# Fitting a nanobody to an M20 family metallopeptidase

Our target is an M20 family metallopeptidase from Lentibacillus cibarius, possibly just one domain of it.

Here is its sequence: MMNNKLIDNICLYLREKKEESLELLQRLVNIDSYSHDKDGVKEVTLLLQRKLEEEGIECEIRENEHYGTHLIGRIKGNKKGRVLMVGHQDTAHPTGTLQNFPFTKDGNLLRGPGVSDMKSGLVFMVYSALALKKLAPEELYDIELLFTPDEEIGSPISKELIKERAREQ

And here is our starting nanobody, 118 residues long: QVQLVESGGGLVQAGGSLRLSCAASGSISSLDIMGWYRQAPGKERELVAAITLEGGSTYYADSVKGRFTISRDNAKNTVYLQMNSLKPEDTAVYYCAANDYKYGYKYWGQGTQVTVSS

Structure prediction before any mutation:
Amino acid sequence: MMNNKLIDNICLYLREKKEESLELLQRLVNIDSYSHDKDGVKEVTLLLQRKLEEEGIECEIRENEHYGTHLIGRIKGNKKGRVLMVGHQDTAHPTGTLQNFPFTKDGNLLRGPGVSDMKSGLVFMVYSALALKKLAPEELYDIELLFTPDEEIGSPISKELIKERAREQ
Amino acid sequence: QVQLVESGGGLVQAGGSLRLSCAASGSISSLDIMGWYRQAPGKERELVAAITLEGGSTYYADSVKGRFTISRDNAKNTVYLQMNSLKPEDTAVYYCAANDYKYGYKYWGQGTQVTVSS
């Protein structure tokens, strides 16, 4: 359970990182990662990997024959327990959608393929983990971030990996 | 607005090496990933290797891990693909690609032929 002082500090951290986080969102949205465009999904994996490693988070990429890559980020905590956060890198938007629908910001509105499902959520996953790692290290469980390549088509290869990672303590 | 010029392709015997280069010019300030794709006759184009222009994180397809190395010279805005232990299966047209993160464009070079004879 977080106290009010810690919550306030997390909110300040997230406000300070707002422009940085919007740039990451733009970079992610502006890669076509249609589920069947496995190479586009791999490029999303590479950007996420760079961001996590830049912040000192250990990463593992898992290849497969048919789809994009899984990315696993691991943060070691100080308390017994483990949190698994799951998000997907792929979108339902066909390759080429970006030609007419790139990332844009119009006042308070963010637009682009996959902004809401779920590249904004991926950015949230990353920055929430970073805020906790920085501001609450003594209260931190182990955190695992799992980024899947195939959710919009039913997770044909991710289902077993998600089960595997969910069982581990 | 971005031009990508590849060089370094050619004919080589199996087991040999080649080094591909891709020089980027033009409005390059918002490029964030550069990489190499290849397309063999009758096959889909596939990503072979990629590198982030900040931080230098790399990706390699399983078929080339341990044999190919991607690198970047930031001062020259050039990426390289060192290809060692070449196999006939590596025969393809190799394309340089670059992603522009501000506009969502992917730029392509015109391709360079790599032919590996047995």

The site is mostly helical. The target's L46 and L47 offer a hydrophobic patch, accompanied by the charged R27, K42, E43 and R50, the polar N30, and E63 on a loop. Numbering runs sequentially along each chain, with no antibody scheme.

Every structure we look at is modelled, so take each effect on binding as a prediction rather than a measurement. Mutations are always in the nanobody, and we compare each variant with the baseline, the best design so far.

## The helical face and its charged rim

We begin with I33M+T52S+Y59D. I33 rests against the target's E43 and L47, T52 against its L46 and R50, and Y59 hydrogen-bonds to its K42 and E63. Predicted binding is far weaker, and the nanobody has no reliable placement. Aspartate would lose the tyrosine's reach and bring negative charge near target E63, though the other mutations may share the blame.

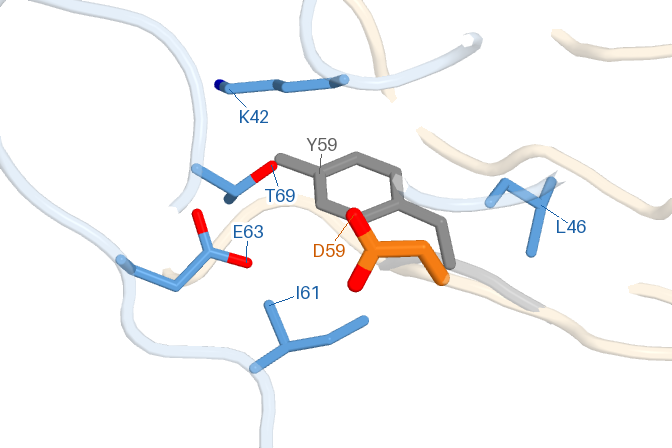
Y59D laid onto the baseline's pose, with the old side chain gray, the new one orange, and target residues including K42 and E63 blue. Here and below, any dashes link polar atoms that lie close in one sampled model; the text follows the consensus of the predictions, so the two can differ.

Now take S57Q+N99R. S57 lies against target R50, and N99 hydrogen-bonds to target E43. This variant ranks far lower. Both side chains grow, so crowding is conceivable, but we have no trustworthy complex in which to check.

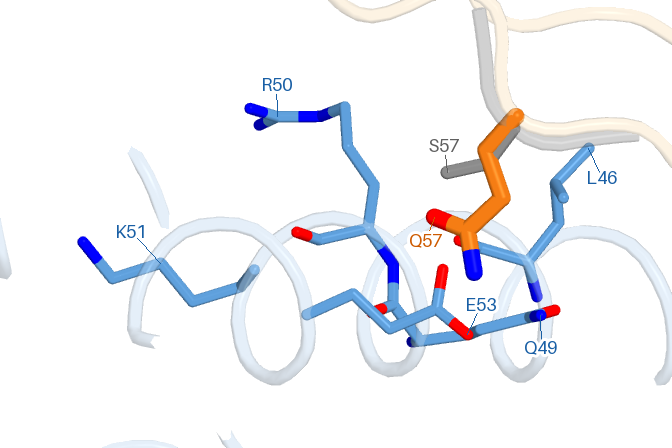
S57Q laid onto the baseline's pose, beside target Q49, R50 and E53.

In D32T+I51L+Y101F, the original D32 forms a salt bridge with target R27, and I51 grazes target L46. Y101 leans on the same R27 and hydrogen-bonds to target E23. The modelled interface deteriorates sharply, leaving the binding mode uncertain. Losing both the carboxylate and the tyrosine hydroxyl plausibly loosens this polar corner.

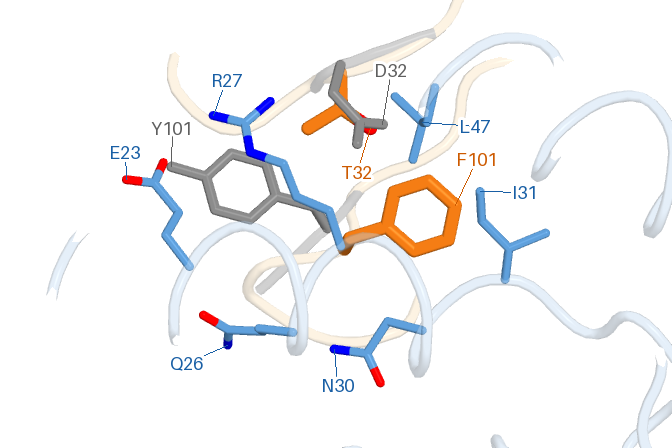
Y101F and D32T overlaid on the baseline's pose, with target E23, R27 and N30.

What about I33V+S57T? I33 contacts the target's E43 and L47, and S57 its R50. Predicted binding is greatly reduced, and no dependable arrangement emerges. Valine is a carbon shorter and may underfill its space, but we cannot separate that from the threonine's effect.

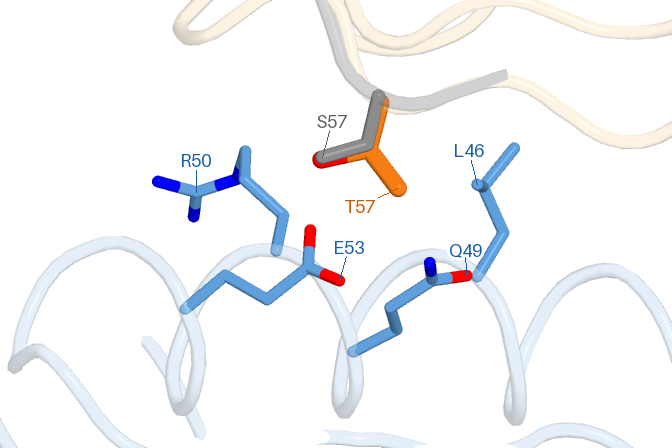
S57T placed on the baseline's pose, near target L46, Q49 and R50.

I33F+N99K changes two neighbours of target E43: the isoleucine pressed against it and the asparagine hydrogen-bonded to it. The pair is predicted to be very harmful. Yet K99 makes a salt bridge with E43, and F33 meets target E43 and L46. Elsewhere, nanobody D32 pairs with target R50, nanobody S57 bonds to target E53, and the two chains' E54 residues come close. This suggests a shifted fit that brings like charges together.

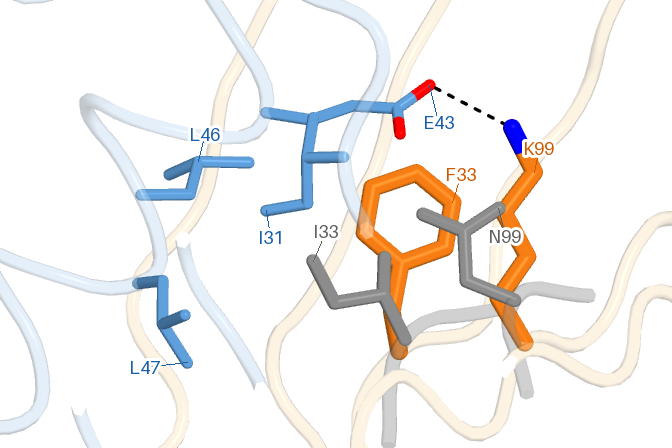
I33F and N99K with target I31, E43, L46 and L47.

With D32N+I33D, a negative charge moves one position along, from the partner of target R27 to the residue covering target E43 and L47. The variant ranks far lower and cannot be placed with confidence. The likely costs are a lost salt bridge and an acid facing a glutamate and a leucine.

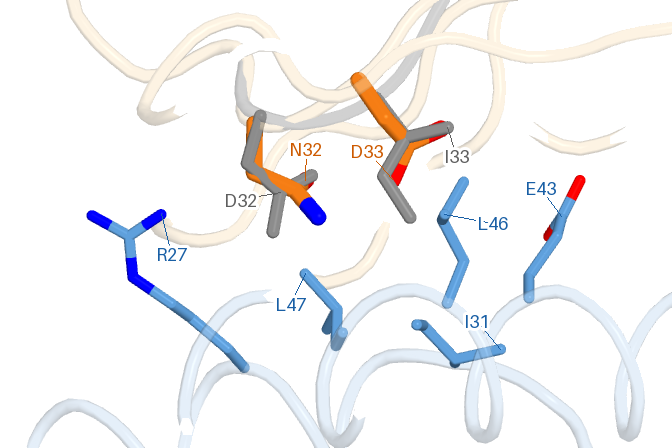
I33D and D32N superposed on the baseline's pose, with target R27, E43 and L47.

## CDR3 and the surface around target N30

Next comes D32N+D100N+K106R. D32 and K106 form salt bridges with target R27 and E43 respectively, while D100 has no lasting partner on the target. Predicted binding is much weaker, with no settled geometry. Every variant that replaces D32 has so far done badly, which hints that its charge matters, although it never changes alone.

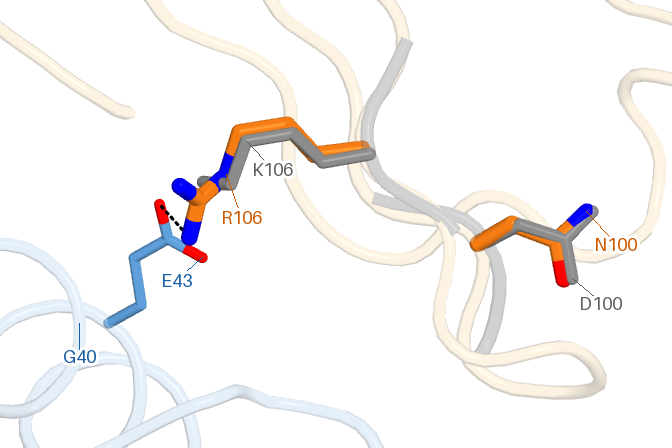
K106R and D100N with target G40 and E43.

Y101I+Y103D+G104S stays within CDR3. Y101 engages the target's E23, R27 and N30, whereas Y103 only brushes its N30 and P102, and G104 its N30 and L98. The modelled interface deteriorates severely, and the new contacts are too uncertain to read. Losing the ring at 101 is one candidate cause; restricting a flexible glycine is another.

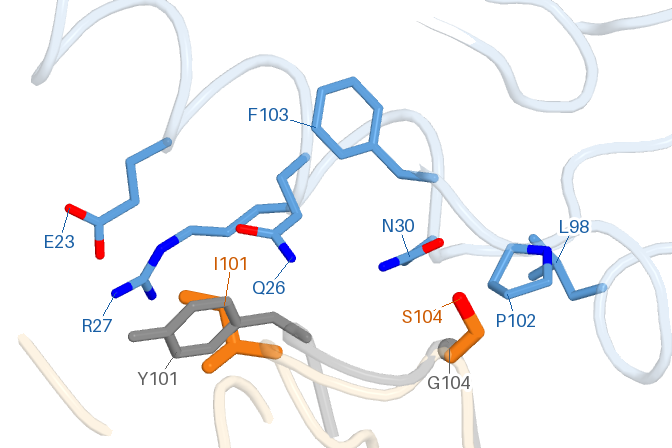
Y101I and G104S laid onto the baseline's pose, with target E23, R27, N30 and L98.

Consider S57T+Y101N+Y103R. Beforehand, S57 sits on target R50, Y101 spans target E23 and R27, and Y103 is peripheral. The combination is predicted to be very harmful and gives no convincing complex. Asparagine is probably too short to stand in for tyrosine, though it is only one of three suspects.

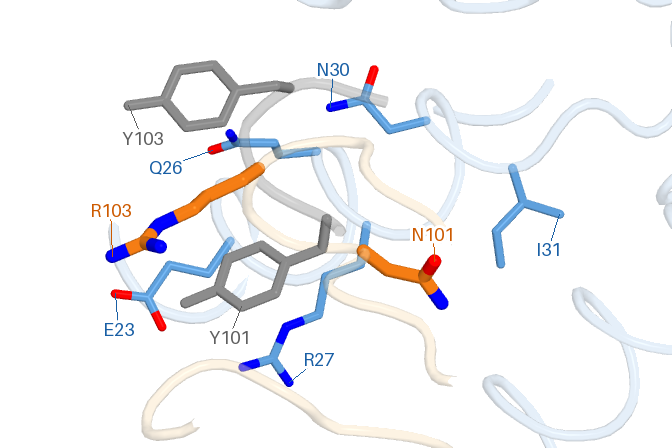
Y101N and Y103R with target E23, Q26, R27 and N30.

In G55D+T58S+K102R, the old G55 skims target R50, T58 skims target L46 and Q49, and K102 has backbone hydrogen bonds with target Q26 and N30. Predicted binding is sharply reduced. R102 keeps the Q26 bond without the N30 one, and S58 stays marginal. D55 settles against target R50 but also approaches target E54, so repulsion may add to the cost.

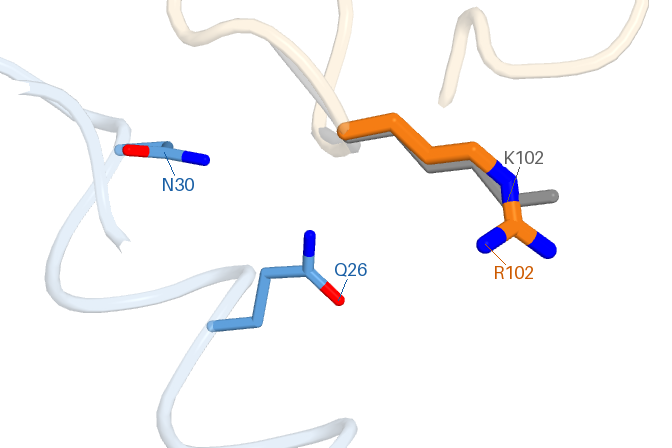
K102R beside target Q26 and N30.

T58Q+Y101V alters that lightly engaged threonine along with the tyrosine bonded to target E23. It ranks far below the baseline. Q58 still makes little contact. V101 lies against target R27 and I31 and retains the backbone bond to target N30, but the E23 bond is gone. The tyrosine side chain looks like the more important loss.

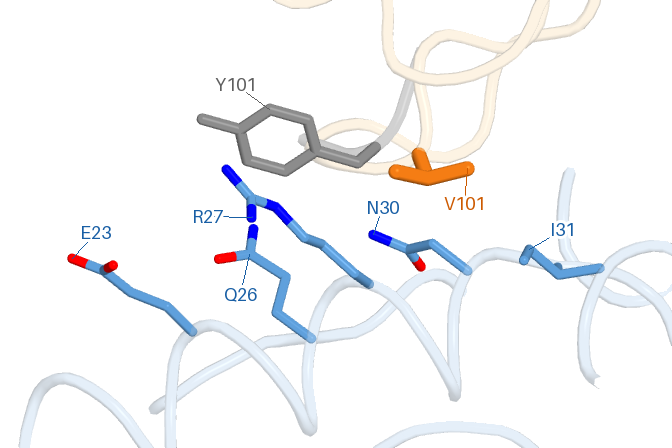
V101, from Y101V, among target E23, R27, N30 and I31.

Now we have N99R+Y103I. N99 hydrogen-bonds to target E43, and Y103 just reaches target N30 and P102. Predicted binding is stronger, and both mutations enter the baseline. R99 rests on target I31 and hydrogen-bonds to the backbone of target R27 and N30. I103 remains peripheral, and nanobody K102 loses its bond to target Q26. Arginine's reach and hydrogen-bond donors offer an attractive explanation, but N99R fares badly alongside S57Q, so the accompanying mutation evidently matters.

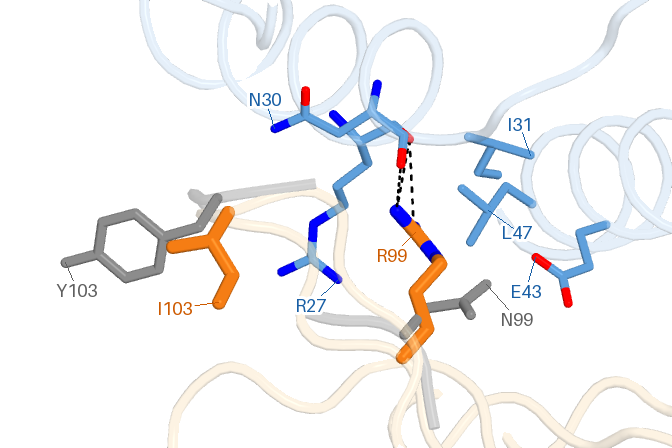
N99R and Y103I with target R27, N30, I31 and E43.

## CDR2 and the loops that share the site

On this baseline we try T52L+Y59H. T52 touches target L46 and R50, while Y59 bonds to target K42 and E63. The modelled interface deteriorates. L52 adds contact with target L47, and nanobody E54 gains a backbone bond with target R50, but H59 merely touches K42. Nanobody S57 also leaves R50, and Y101 loses its bond to target E23. Presumably the extra packing cannot repay these losses, with histidine too short to do the tyrosine's job.

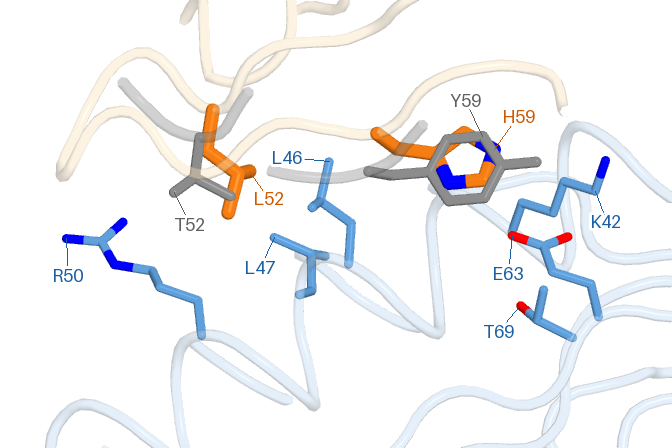
Y59H and T52L with target K42, L46, L47, R50 and E63.

S57T+Y101G changes the serine against target R50 and the tyrosine that lies along target Q26 and R27 and bonds to E23. Predicted binding is far weaker, and the nanobody's position is unresolved. Glycine removes the whole side chain and may loosen the loop, in keeping with the poor showing of other variants lacking Y101.

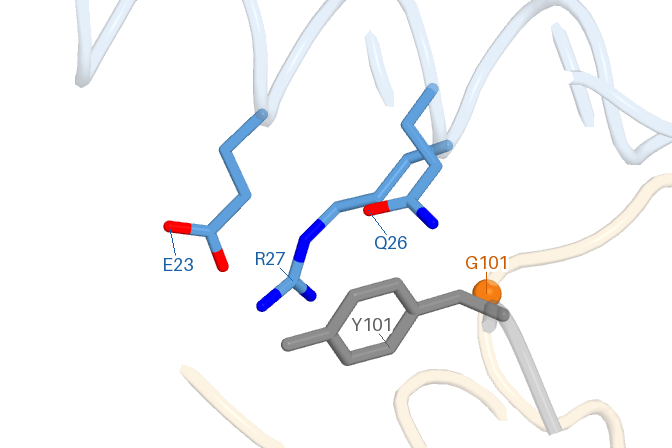
Y101G overlaid on the baseline's pose, with target E23, Q26 and R27.

In D32E+I33A+K102T, the outgoing residues supply, in order, the salt bridge to target R27, packing against target E43 and L47, and a backbone bond to target N30. The variant ranks much lower, without a credible bound structure. Glutamate preserves the charge, so its extra length or a gap left by alanine could be responsible, as could the threonine.

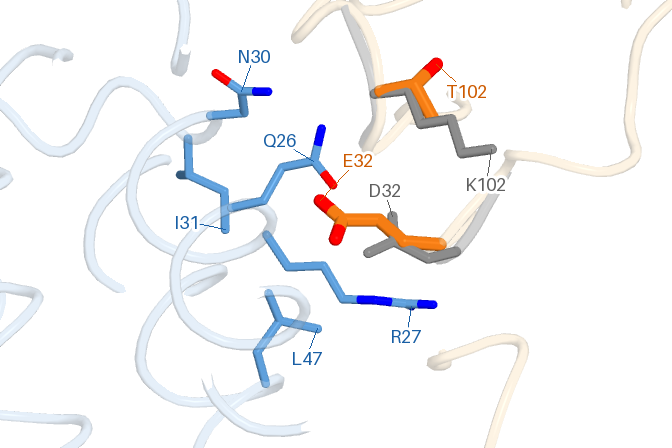
D32E and K102T placed on the baseline's pose, with target Q26, R27 and N30.

Then there is S57T+K102L+Y105N. S57 contacts target R50, K102 makes its backbone bond to target N30, and Y105 has no consistent target contact. The modelled interface improves, and all three mutations carry forward. T57 now fits against target L46, Q49 and R50, L102 keeps the backbone bond, and N105 stays unengaged. Nanobody E54 gains a backbone bond with target R50. R99 exchanges its bonds to the target backbone for a salt bridge with target E43, while nanobody Y37 loses its bond to that glutamate. Threonine's added methyl may improve the packing, although it does not rescue the earlier variants that contain it.

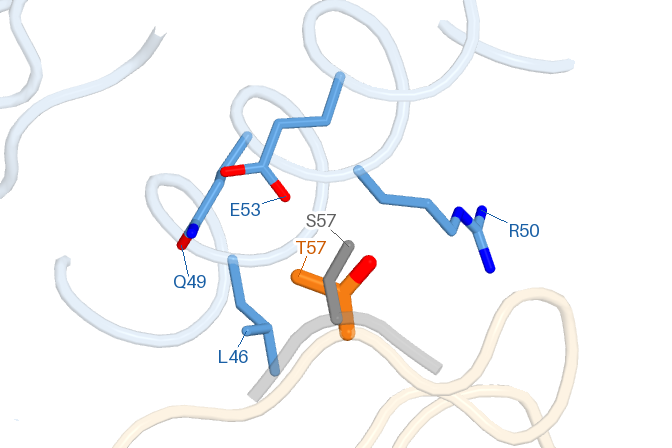
S57T beside target L46, Q49, R50 and E53.

I33F+T57S replaces the isoleucine over target E43 and L47, and the threonine against target L46, Q49 and R50. Predicted binding is reduced. F33 contacts target I31, E43 and L46 but leaves L47. S57 keeps R50 and bonds to target E53, giving up L46 and Q49, and nanobody E54 loses its backbone bond with R50. Both variants containing F33 rank lower, suggesting that the ring fits poorly, though the missing methyl may contribute here.

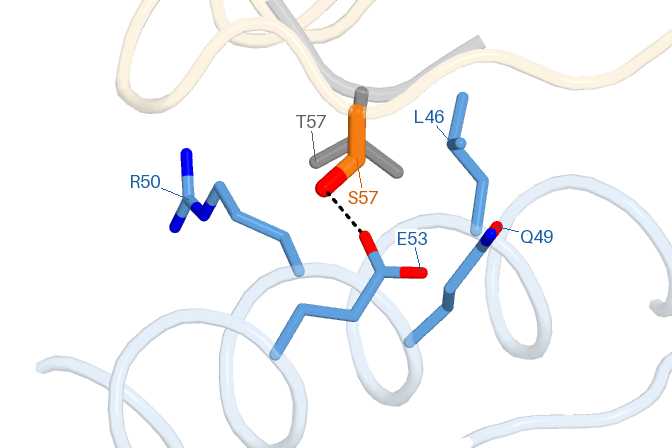
T57S beside target L46, Q49, R50 and E53.

## The interface as a whole

The best design is S57T+N99R+K102L+Y103I+Y105N. It ranks higher than the start, and its interface is modelled with confidence.

Its sequence is: QVQLVESGGGLVQAGGSLRLSCAASGSISSLDIMGWYRQAPGKERELVAAITLEGGTTYYADSVKGRFTISRDNAKNTVYLQMNSLKPEDTAVYYCAARDYLIGNKYWGQGTQVTVSS

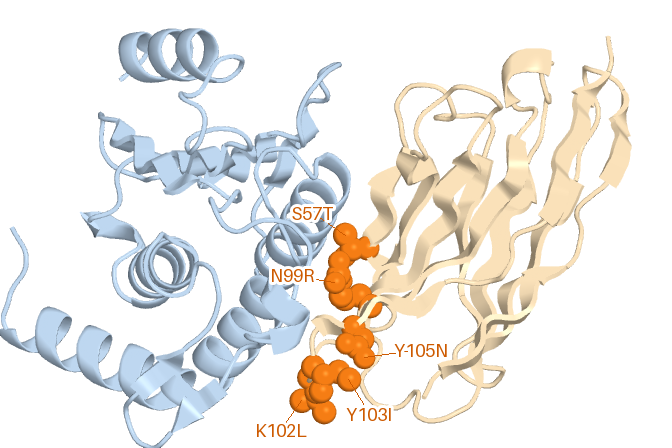
The final complex, with the target pale blue, the nanobody pale orange, and side chains that differ from the start as orange spheres.

So what does this target want? Since no mutation is tested alone, we are reading patterns. Over the target's L46, L47 and R50, the predictions favor compact, branched side chains: isoleucine at nanobody position 33 and threonine at 52 and 57. Around them they favor complementary charges, with nanobody D32 facing target R27, and R99 and K106 facing target E43.

They also favor keeping two nanobody tyrosines: Y59, which reaches target K42 and E63, and Y101, which lies on target R27. The bond from Y101 to target E23 is absent from the final model, so the ring may matter as well as the hydroxyl. Position 102 holds target N30 through a backbone bond and accepts leucine, while 103 and 105 make little or no contact and can do without tyrosine.

The predictions argue against resizing I33, replacing D32, Y59 or Y101, and placing new acids beside the target's E43, E54 or E63.